# Nanobody design against a Helicobacter pyridoxamine 5'-phosphate oxidase putative domain-containing protein

Target sequence: MDAKIKNFVSSNHLLALSVLDNQQEIYTASCYYAFCEKYISLVFKSMQDCKHIQFAKCNPKVGVIIAEDSKKLHLIKGLQIKASFRESLENERALYYKRFPYALLGNGEVFTLDILWAKYTDNTLLMEKKLIYQRNL

Starting nanobody, numbered sequentially along the chain: EVQLQESGGGLVQAGGSLRLSCAASGSISDDAIMGWYRQAPGKQREVVAVIADEDEEYYVDSVKGRFTISRDNAKNTVYLQMNSLKPEDTAVYYCNVMDLSGDGTDEWGKGTLVTVSS

Computed backbone of the complex, before any changes:
Amino acid sequence: MDAKIKNFVSSNHLLALSVLDNQQEIYTASCYYAFCEKYISLVFKSMQDCKHIQFAKCNPKVGVIIAEDSKKLHLIKGLQIKASFRESLENERALYYKRFPYALLGNGEVFTLDILWAKYTDNTLLMEKKLIYQRNL
Amino acid sequence: EVQLQESGGGLVQAGGSLRLSCAASGSISDDAIMGWYRQAPGKQREVVAVIADEDEEYYVDSVKGRFTISRDNAKNTVYLQMNSLKPEDTAVYYCNVMDLSGDGTDEWGKGTLVTVSS
């Protein structure tokens, strides 16, 4: 993964998740996340009974957006992601809570999105404004 | 491998105090999250207090102002000072360590029983 993509994903904390429901319609939720460089994955917390968790368990192919919320449009950076949903490993749980220790006071579980493909757009770059990541299988 | 050993539990009357200790064997990083959890009979395990990087302390609302978490990095030990104890505080208290160093760890102690009589 290109260092510019790693820096962007590591410096942000909020993602928008899109999943398919049982009727093949789009369902969307927002989640706070931590980036796991070891597995090239996004780790987030939700309740087990949330709709986006139930739907992602049934259809693990999901979409993700990470974007800056800024009025300075010429400085906007964003990441479009195709990911696969799974249960988190023990070290991914620890990574999430190291990022968000306060979250230990709340209920819920930690889950993981494996990044399969990503397109990074950076309006601050003069020449090449888009970078692609593709996971090697 | 990290192993955790709790001590300091026992029987105390309401309004009393106890100090719990949890000694960790093995290597723990300075930025590990250490914490205390409790499980009352017939209930799920719940968080009580955690101490994170730079000794930031977090407490569940039911124990704020009564309980204090602290740690001694030289002894690899975390403490829970429990004051103004109530019968509702009766539970088995568990120590936990979350550490990212090496392969990552999420380790639990065996627990120590605290009984608060009315």

All structures and binding outcomes described here are computed predictions, not measurements.

## 1. Met34Arg

The first candidate changes binder Met34, a CDR1 residue with no stable target contact. Swap in Met34Arg and the binder is predicted to bind much like the starting design, which remains the best design so far. Arginine makes no lasting contact either, which probably explains the indifference.

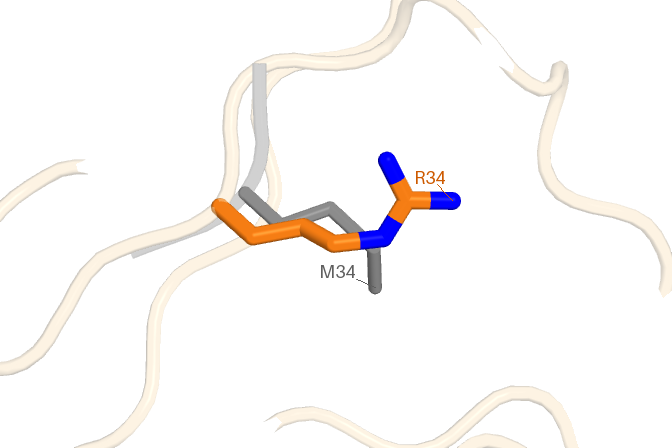
Met34Arg, with no target residue near enough to draw; close-ups show old side chains in gray, new ones in orange and target residues in blue. The close-ups each come from a single predicted structure, whose polar contacts are dashed; a bond that most other predictions lack is treated as absent in the text.

## 2. Ile33Leu + Asp103Ala

Binder Ile33 (CDR1) rests against target Tyr97, while binder Asp103 (CDR3) grazes target Asn91. In simulations of the complex, this variant is predicted to bind less favorably than the best design so far and is dropped. Its placement on the target is uncertain. Leucine branches farther from the backbone than isoleucine and may fit the tyrosine less well, but the lost aspartate could also matter.

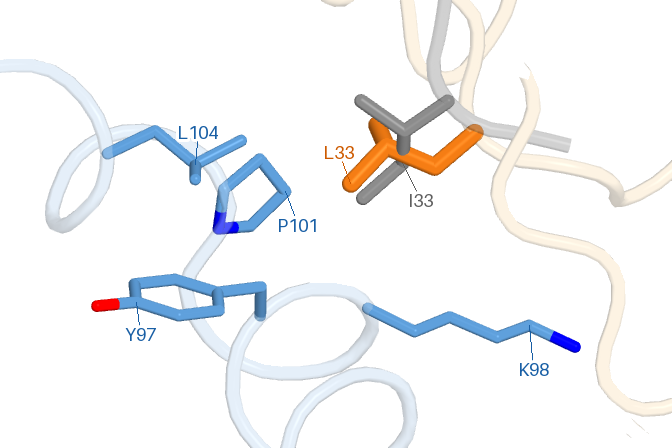
Ile33Leu with target Tyr97, Lys98, Pro101 and Leu104.

## 3. Asp31Ser + Asp103Thr

Binder Asp31 (CDR1) forms a salt bridge with target Lys98, and binder Asp103 lies at the edge of target Asn91. The variant's affinity is estimated to be close to that of the best design so far, which stays. Ser31 has no persistent contact, Thr103 only brushes target Glu90 and Asn91, and binder Met98 loses its packing against target Leu104. Neither aspartate appears essential in this design.

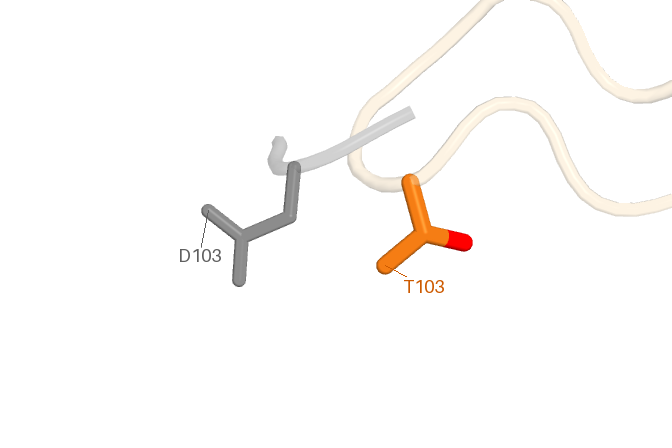
Asp103Thr, with no target residue near enough to draw.

## 4. Ile33Trp + Thr105Trp

Binder Ile33 sits against target Tyr97, whereas binder Thr105 (CDR3) has no regular partner. The predicted effect on affinity is strongly detrimental, and the pair is discarded. No reliable binding arrangement emerges. Tryptophan may be too bulky for the space beside the tyrosine, although the two changes cannot be separated.

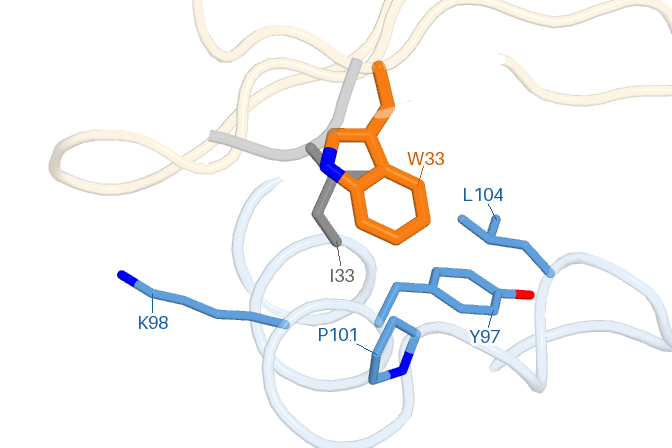
Ile33Trp with target Tyr97, Lys98, Pro101 and Leu104.

## 5. Ile33Asp + Tyr59Asn

This candidate alters binder Ile33, the partner of target Tyr97, and binder Tyr59 (CDR2), which skims target Leu105. With both swapped in, the binder ends up far weaker in the predictions and is set aside. The model cannot place it with confidence. Burying a carboxylate against a largely nonpolar surface is a plausible cost, though Asn59 may contribute.

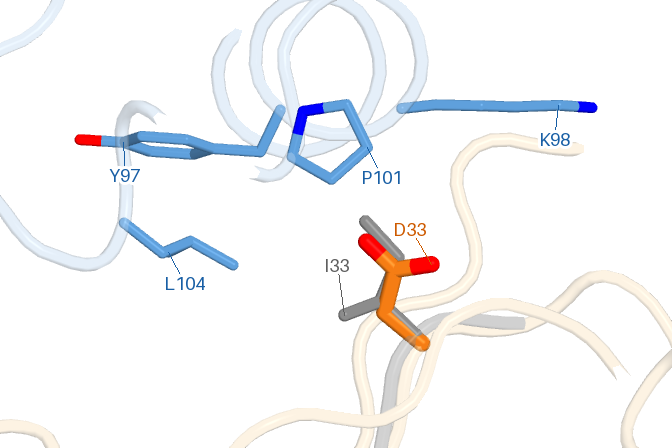
Ile33Asp, with the variant overlaid on the earlier design's pose, beside target Tyr97, Lys98, Pro101 and Leu104.

## 6. Tyr58Arg

Binder Tyr58 (CDR2) lies across target Pro101, Tyr102 and Leu105, a hydrophobic patch on a helical surface. In simulations, Tyr58Arg is predicted to bind much less favorably than the best design so far and is not kept. Its position on the target is unresolved. This single change accounts for the loss, perhaps because a long, positively charged side chain suits neither the patch nor a binding face that already carries lysines and an arginine.

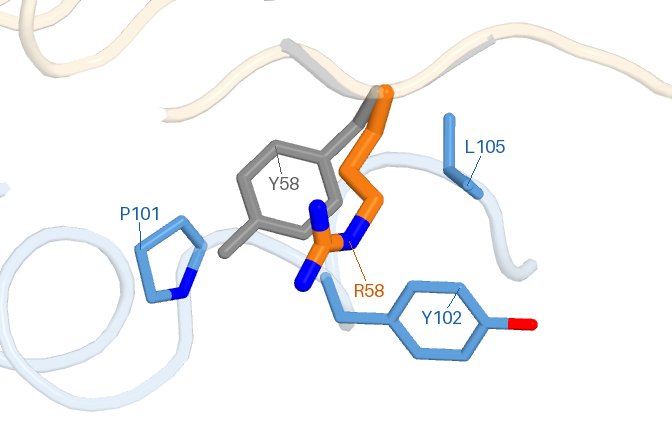
Tyr58Arg, with the variant overlaid on the earlier design's pose, beside target Pro101, Tyr102 and Leu105.

## 7. Met98Glu + Leu100Tyr + Thr105Ile

In CDR3, binder Met98 contacts target Tyr97 and Leu104, binder Leu100 contacts target Ala94, Leu95 and Lys98, and binder Thr105 has no stable partner. The variant's affinity is estimated to be far lower than that of the best design so far, so it is abandoned. No dependable complex is obtained. Glu98 may bring charge into a nonpolar contact and Tyr100 may crowd the helix, but no change is isolated.

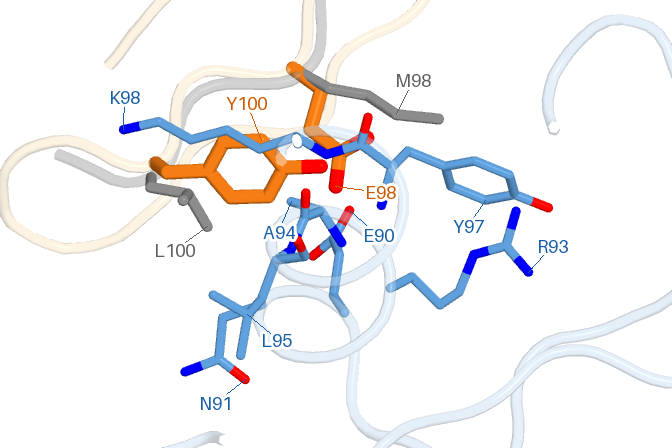
Leu100Tyr and Met98Glu, with the variant overlaid on the earlier design's pose, beside target residues including Ala94, Leu95, Tyr97 and Lys98.

## 8. Asp31Glu + Tyr59Arg

Binder Asp31 pairs with target Lys98, and binder Tyr59 has a glancing contact with target Leu105. Essentially no effect on affinity is expected, and the starting design stands. Glu31 replaces the salt bridge with packing and a backbone hydrogen bond to the same lysine, while Arg59 remains peripheral. Binder Glu56 gains contact with target Pro101, and binder Met98 shifts from target Leu104 to Ala94. These exchanges seem to balance.

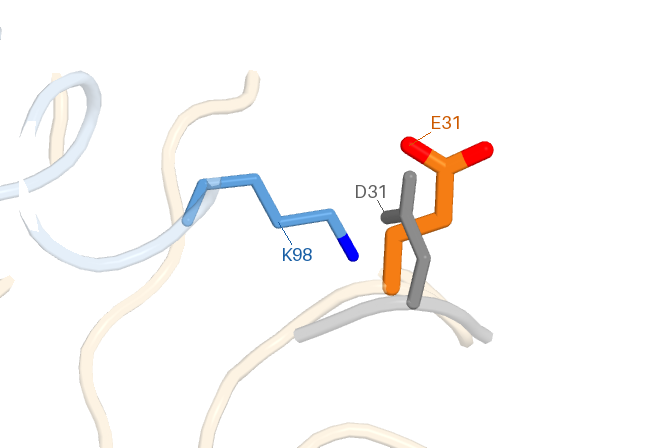
Asp31Glu with target Lys98.

## 9. Ala52Val + Tyr58Arg + Tyr59Leu

All three binder positions are in CDR2: Ala52 touches target Pro101, Tyr58 covers target Pro101, Tyr102 and Leu105, and Tyr59 just reaches that leucine. Swap in all three and the modelled binder ends up much weaker, so none is retained. Its placement is unreliable. Tyr58Arg alone has a similar effect, so the result says little about the other two changes, except that they do not rescue it.

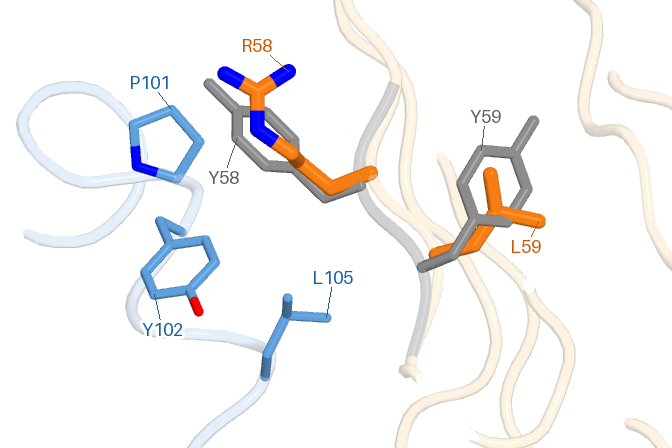
Tyr58Arg and Tyr59Leu, with the variant overlaid on the earlier design's pose, beside target Pro101, Tyr102 and Leu105.

## 10. Tyr58Val

Binder Tyr58, on the patch formed by target Pro101, Tyr102 and Leu105, is again changed alone. In simulations, Tyr58Val is predicted to bind more favorably and becomes the best design so far. Valine keeps all three contacts. Binder Asp31 trades its salt bridge with target Lys98 for a backbone hydrogen bond, binder Ala52 gains a backbone hydrogen bond to that lysine, and binder Glu56 meets target Pro101. The smaller side chain may let the neighboring loops settle differently in this design.

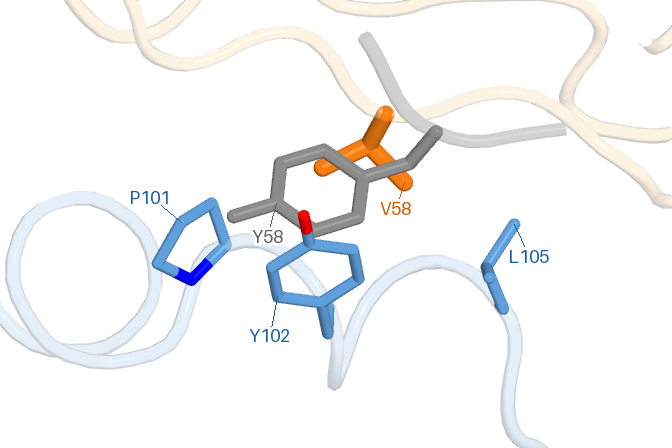
Tyr58Val with target Pro101, Tyr102 and Leu105.

## 11. Gly102Leu

Binder Gly102 (CDR3) makes backbone hydrogen bonds to target Lys38 and Asn91. The Gly102Leu variant's affinity is estimated to be lower than that of the best design so far, and glycine stays. Leucine loses those bonds and finds no lasting replacement. Glycine can adopt backbone angles that other residues resist, and the loop probably needs that freedom to reach the target.

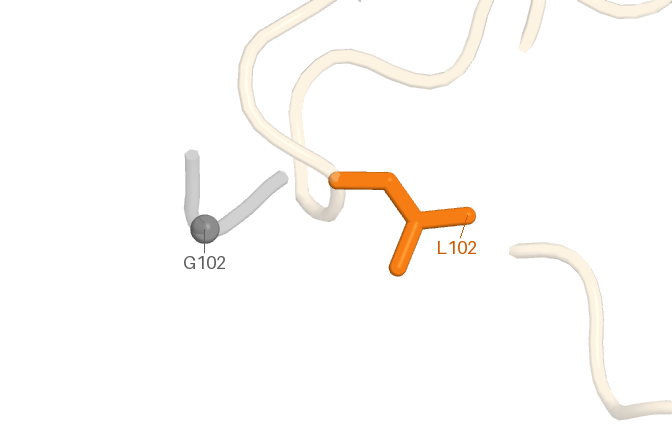
Gly102Leu, with the old binder overlaid on the new pose and no target residue near enough to draw.

## 12. Leu100Asp + Asp106Asn

Binder Leu100 lies against target Ala94, Leu95 and Lys98, and binder Asp106 (CDR3) forms a salt bridge with target Arg93. The predicted effect on affinity is beneficial, and both changes join Val58 in the best design so far.

Asp100 preserves the leucine's contacts, reaches target Asn91 and forms a salt bridge with target Lys98. Binder Asp31 and Asp99 now pair with that lysine too, while the Asp31 and Ala52 backbone bonds and the Glu56 contact disappear. Asn106 gives up the salt bridge but packs against and hydrogen-bonds to target Glu90. Surrounding the lysine with acids and placing a neutral amide beside the glutamate could each help, but their shares are unknown.

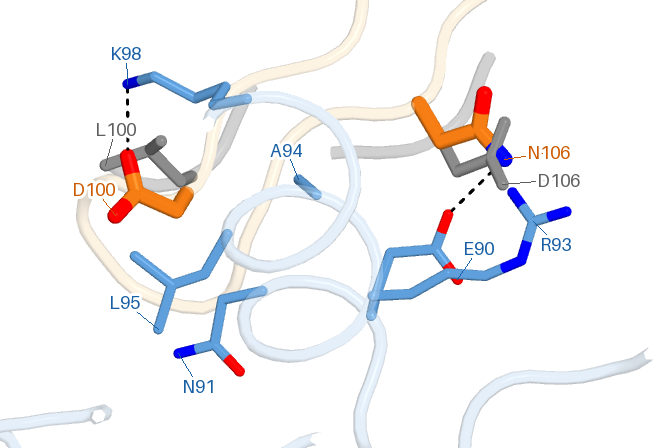
Leu100Asp and Asp106Asn with target Glu90, Asn91, Arg93, Ala94, Leu95 and Lys98.

## 13. Asp99Glu + Asn106Ser

Binder Asp99 (CDR3) pairs with target Lys98, and binder Asn106 hydrogen-bonds to target Glu90. Swap in this pair and the binder is predicted to weaken, so neither change is adopted. Glu99 loses the salt bridge and merely brushes target Asn91 and Ala94, while Ser106 still contacts the target glutamate, with a backbone hydrogen bond. The longer acid may be poorly aligned with the lysine, though the serine could share responsibility.

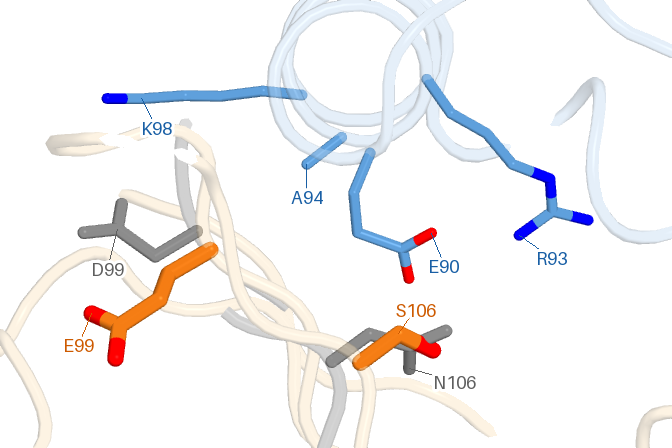
Asn106Ser and Asp99Glu with target Glu90, Arg93, Ala94 and Lys98.

## 14. Gly104Asn

Binder Gly104 (CDR3) makes only slight contact with target Asn91. In simulations, Gly104Asn is predicted to bind less favorably than the best design so far and is left behind. The new asparagine has no stable partner. Binder Thr105 gains contact with target Asn91, but binder Gly102 loses its backbone bonds to target Lys38 and Asn91. This suggests that Gly104 matters by shaping the loop.

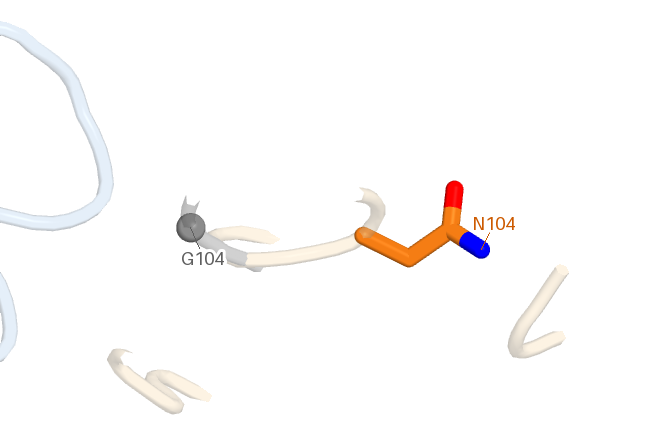
Gly104Asn, with the old binder overlaid on the new pose and no target residue near enough to draw.

## 15. Met34Arg + Val58Tyr + Met98Leu

Binder Met34 has no regular target contact, binder Val58 touches target Pro101, Tyr102 and Leu105, and binder Met98 now rests on target Ala94 and Tyr97. The variant's affinity is estimated to be higher, and with all three changes it becomes the best design so far.

Arg34 still has no partner, the restored Tyr58 covers the same patch, and Leu98 retains only target Tyr97. Elsewhere, binder Ile33 gains target Leu104, and binder Asp103 forms a salt bridge with target Lys38. These indirect gains may explain the result, but no single change can be credited. Valine's earlier advantage may depend on the surrounding sequence.

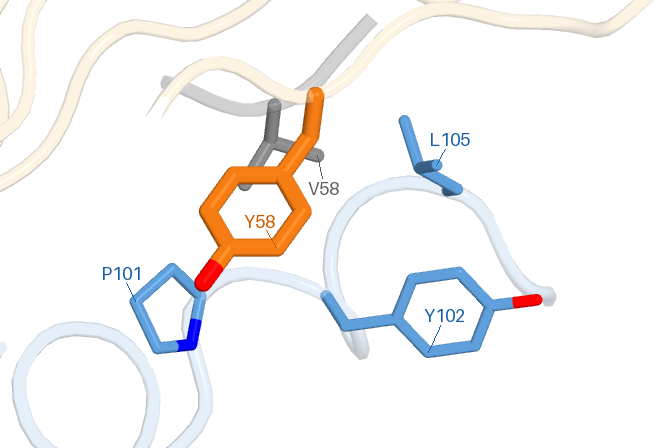
Val58Tyr with target Pro101, Tyr102 and Leu105.

## 16. Ile33Thr + Tyr58Glu

Binder Ile33 now contacts target Tyr97, Lys98 and Leu104, and binder Tyr58 spans target Pro101, Tyr102 and Leu105. Little effect on affinity is expected, and the best design so far is unchanged. Thr33 only grazes its three partners, and Glu58 loses the target proline, which binder Glu56 picks up. Binder Asp99 loses its salt bridge with target Lys98, and binder Asp100 no longer packs against it. The contacts do not explain why these losses are tolerated, though threonine shares isoleucine's branching and glutamate avoids arginine's positive charge.

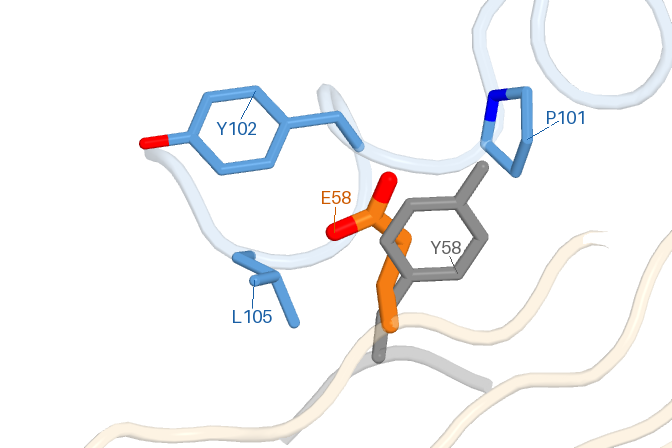
Tyr58Glu with target Pro101, Tyr102 and Leu105.

## 17. Tyr58Phe

This change removes the hydroxyl from binder Tyr58, whose partners are target Pro101, Tyr102 and Leu105. Swap in Tyr58Phe and the binder is predicted to bind about as well as the best design so far, so tyrosine is retained. Phenylalanine makes the same contacts, suggesting that the hydroxyl adds little.

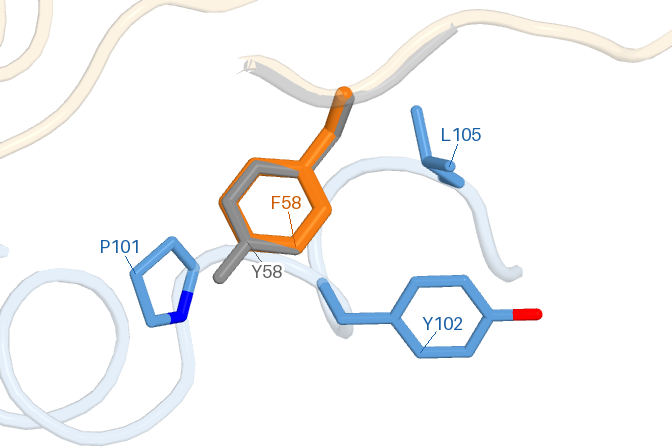
Tyr58Phe with target Pro101, Tyr102 and Leu105.

## What the predictions favor

The best design overall is candidate 15, which differs from the start by Met34Arg + Met98Leu + Leu100Asp + Asp106Asn. Its interface is modelled with confidence, and it is predicted to bind far better than the starting nanobody.

Final sequence: EVQLQESGGGLVQAGGSLRLSCAASGSISDDAIRGWYRQAPGKQREVVAVIADEDEEYYVDSVKGRFTISRDNAKNTVYLQMNSLKPEDTAVYYCNVLDDSGDGTNEWGKGTLVTVSS

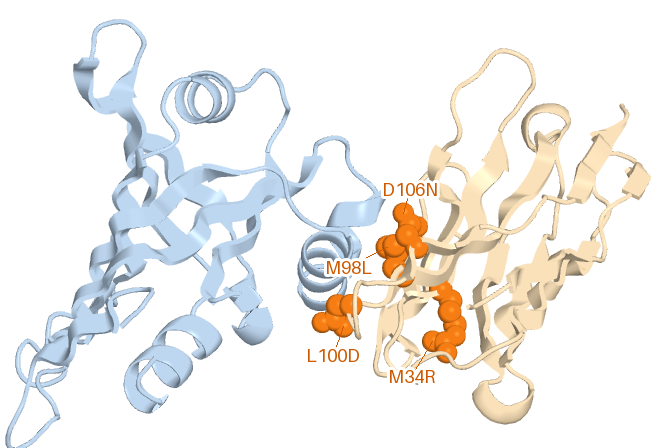
The whole final complex, with the target in pale blue, the binder in pale orange and side chains that differ from the start as orange spheres.

The predictions favor a binder that matches the charged parts of this helical surface and covers its hydrophobic patch. Short acids at binder positions 31, 99 and 100 surround target Lys98, and binder Asp103 pairs with target Lys38, although not every salt bridge appears indispensable. A neutral amide at binder position 106 suits target Glu90. Binder Gly102 supplies backbone bonds to target Lys38 and Asn91, apparently supported by binder Gly104.

On the hydrophobic side, medium-sized aliphatic residues, binder Ile33 and Leu98, cover target Tyr97. Binder Ala52 meets target Pro101, and framework Val47 of the binder meets target Leu105. Binder position 58 covers target Pro101, Tyr102 and Leu105 with tyrosine, phenylalanine or valine, and tolerates glutamate alongside Thr33.

The clearest things to avoid are arginine at binder position 58 and replacement of the glycines at 102 and 104. Leucine, tryptophan or aspartate at binder position 33, and glutamate at 98 or 99, are also disfavored, though only on the evidence of combined changes.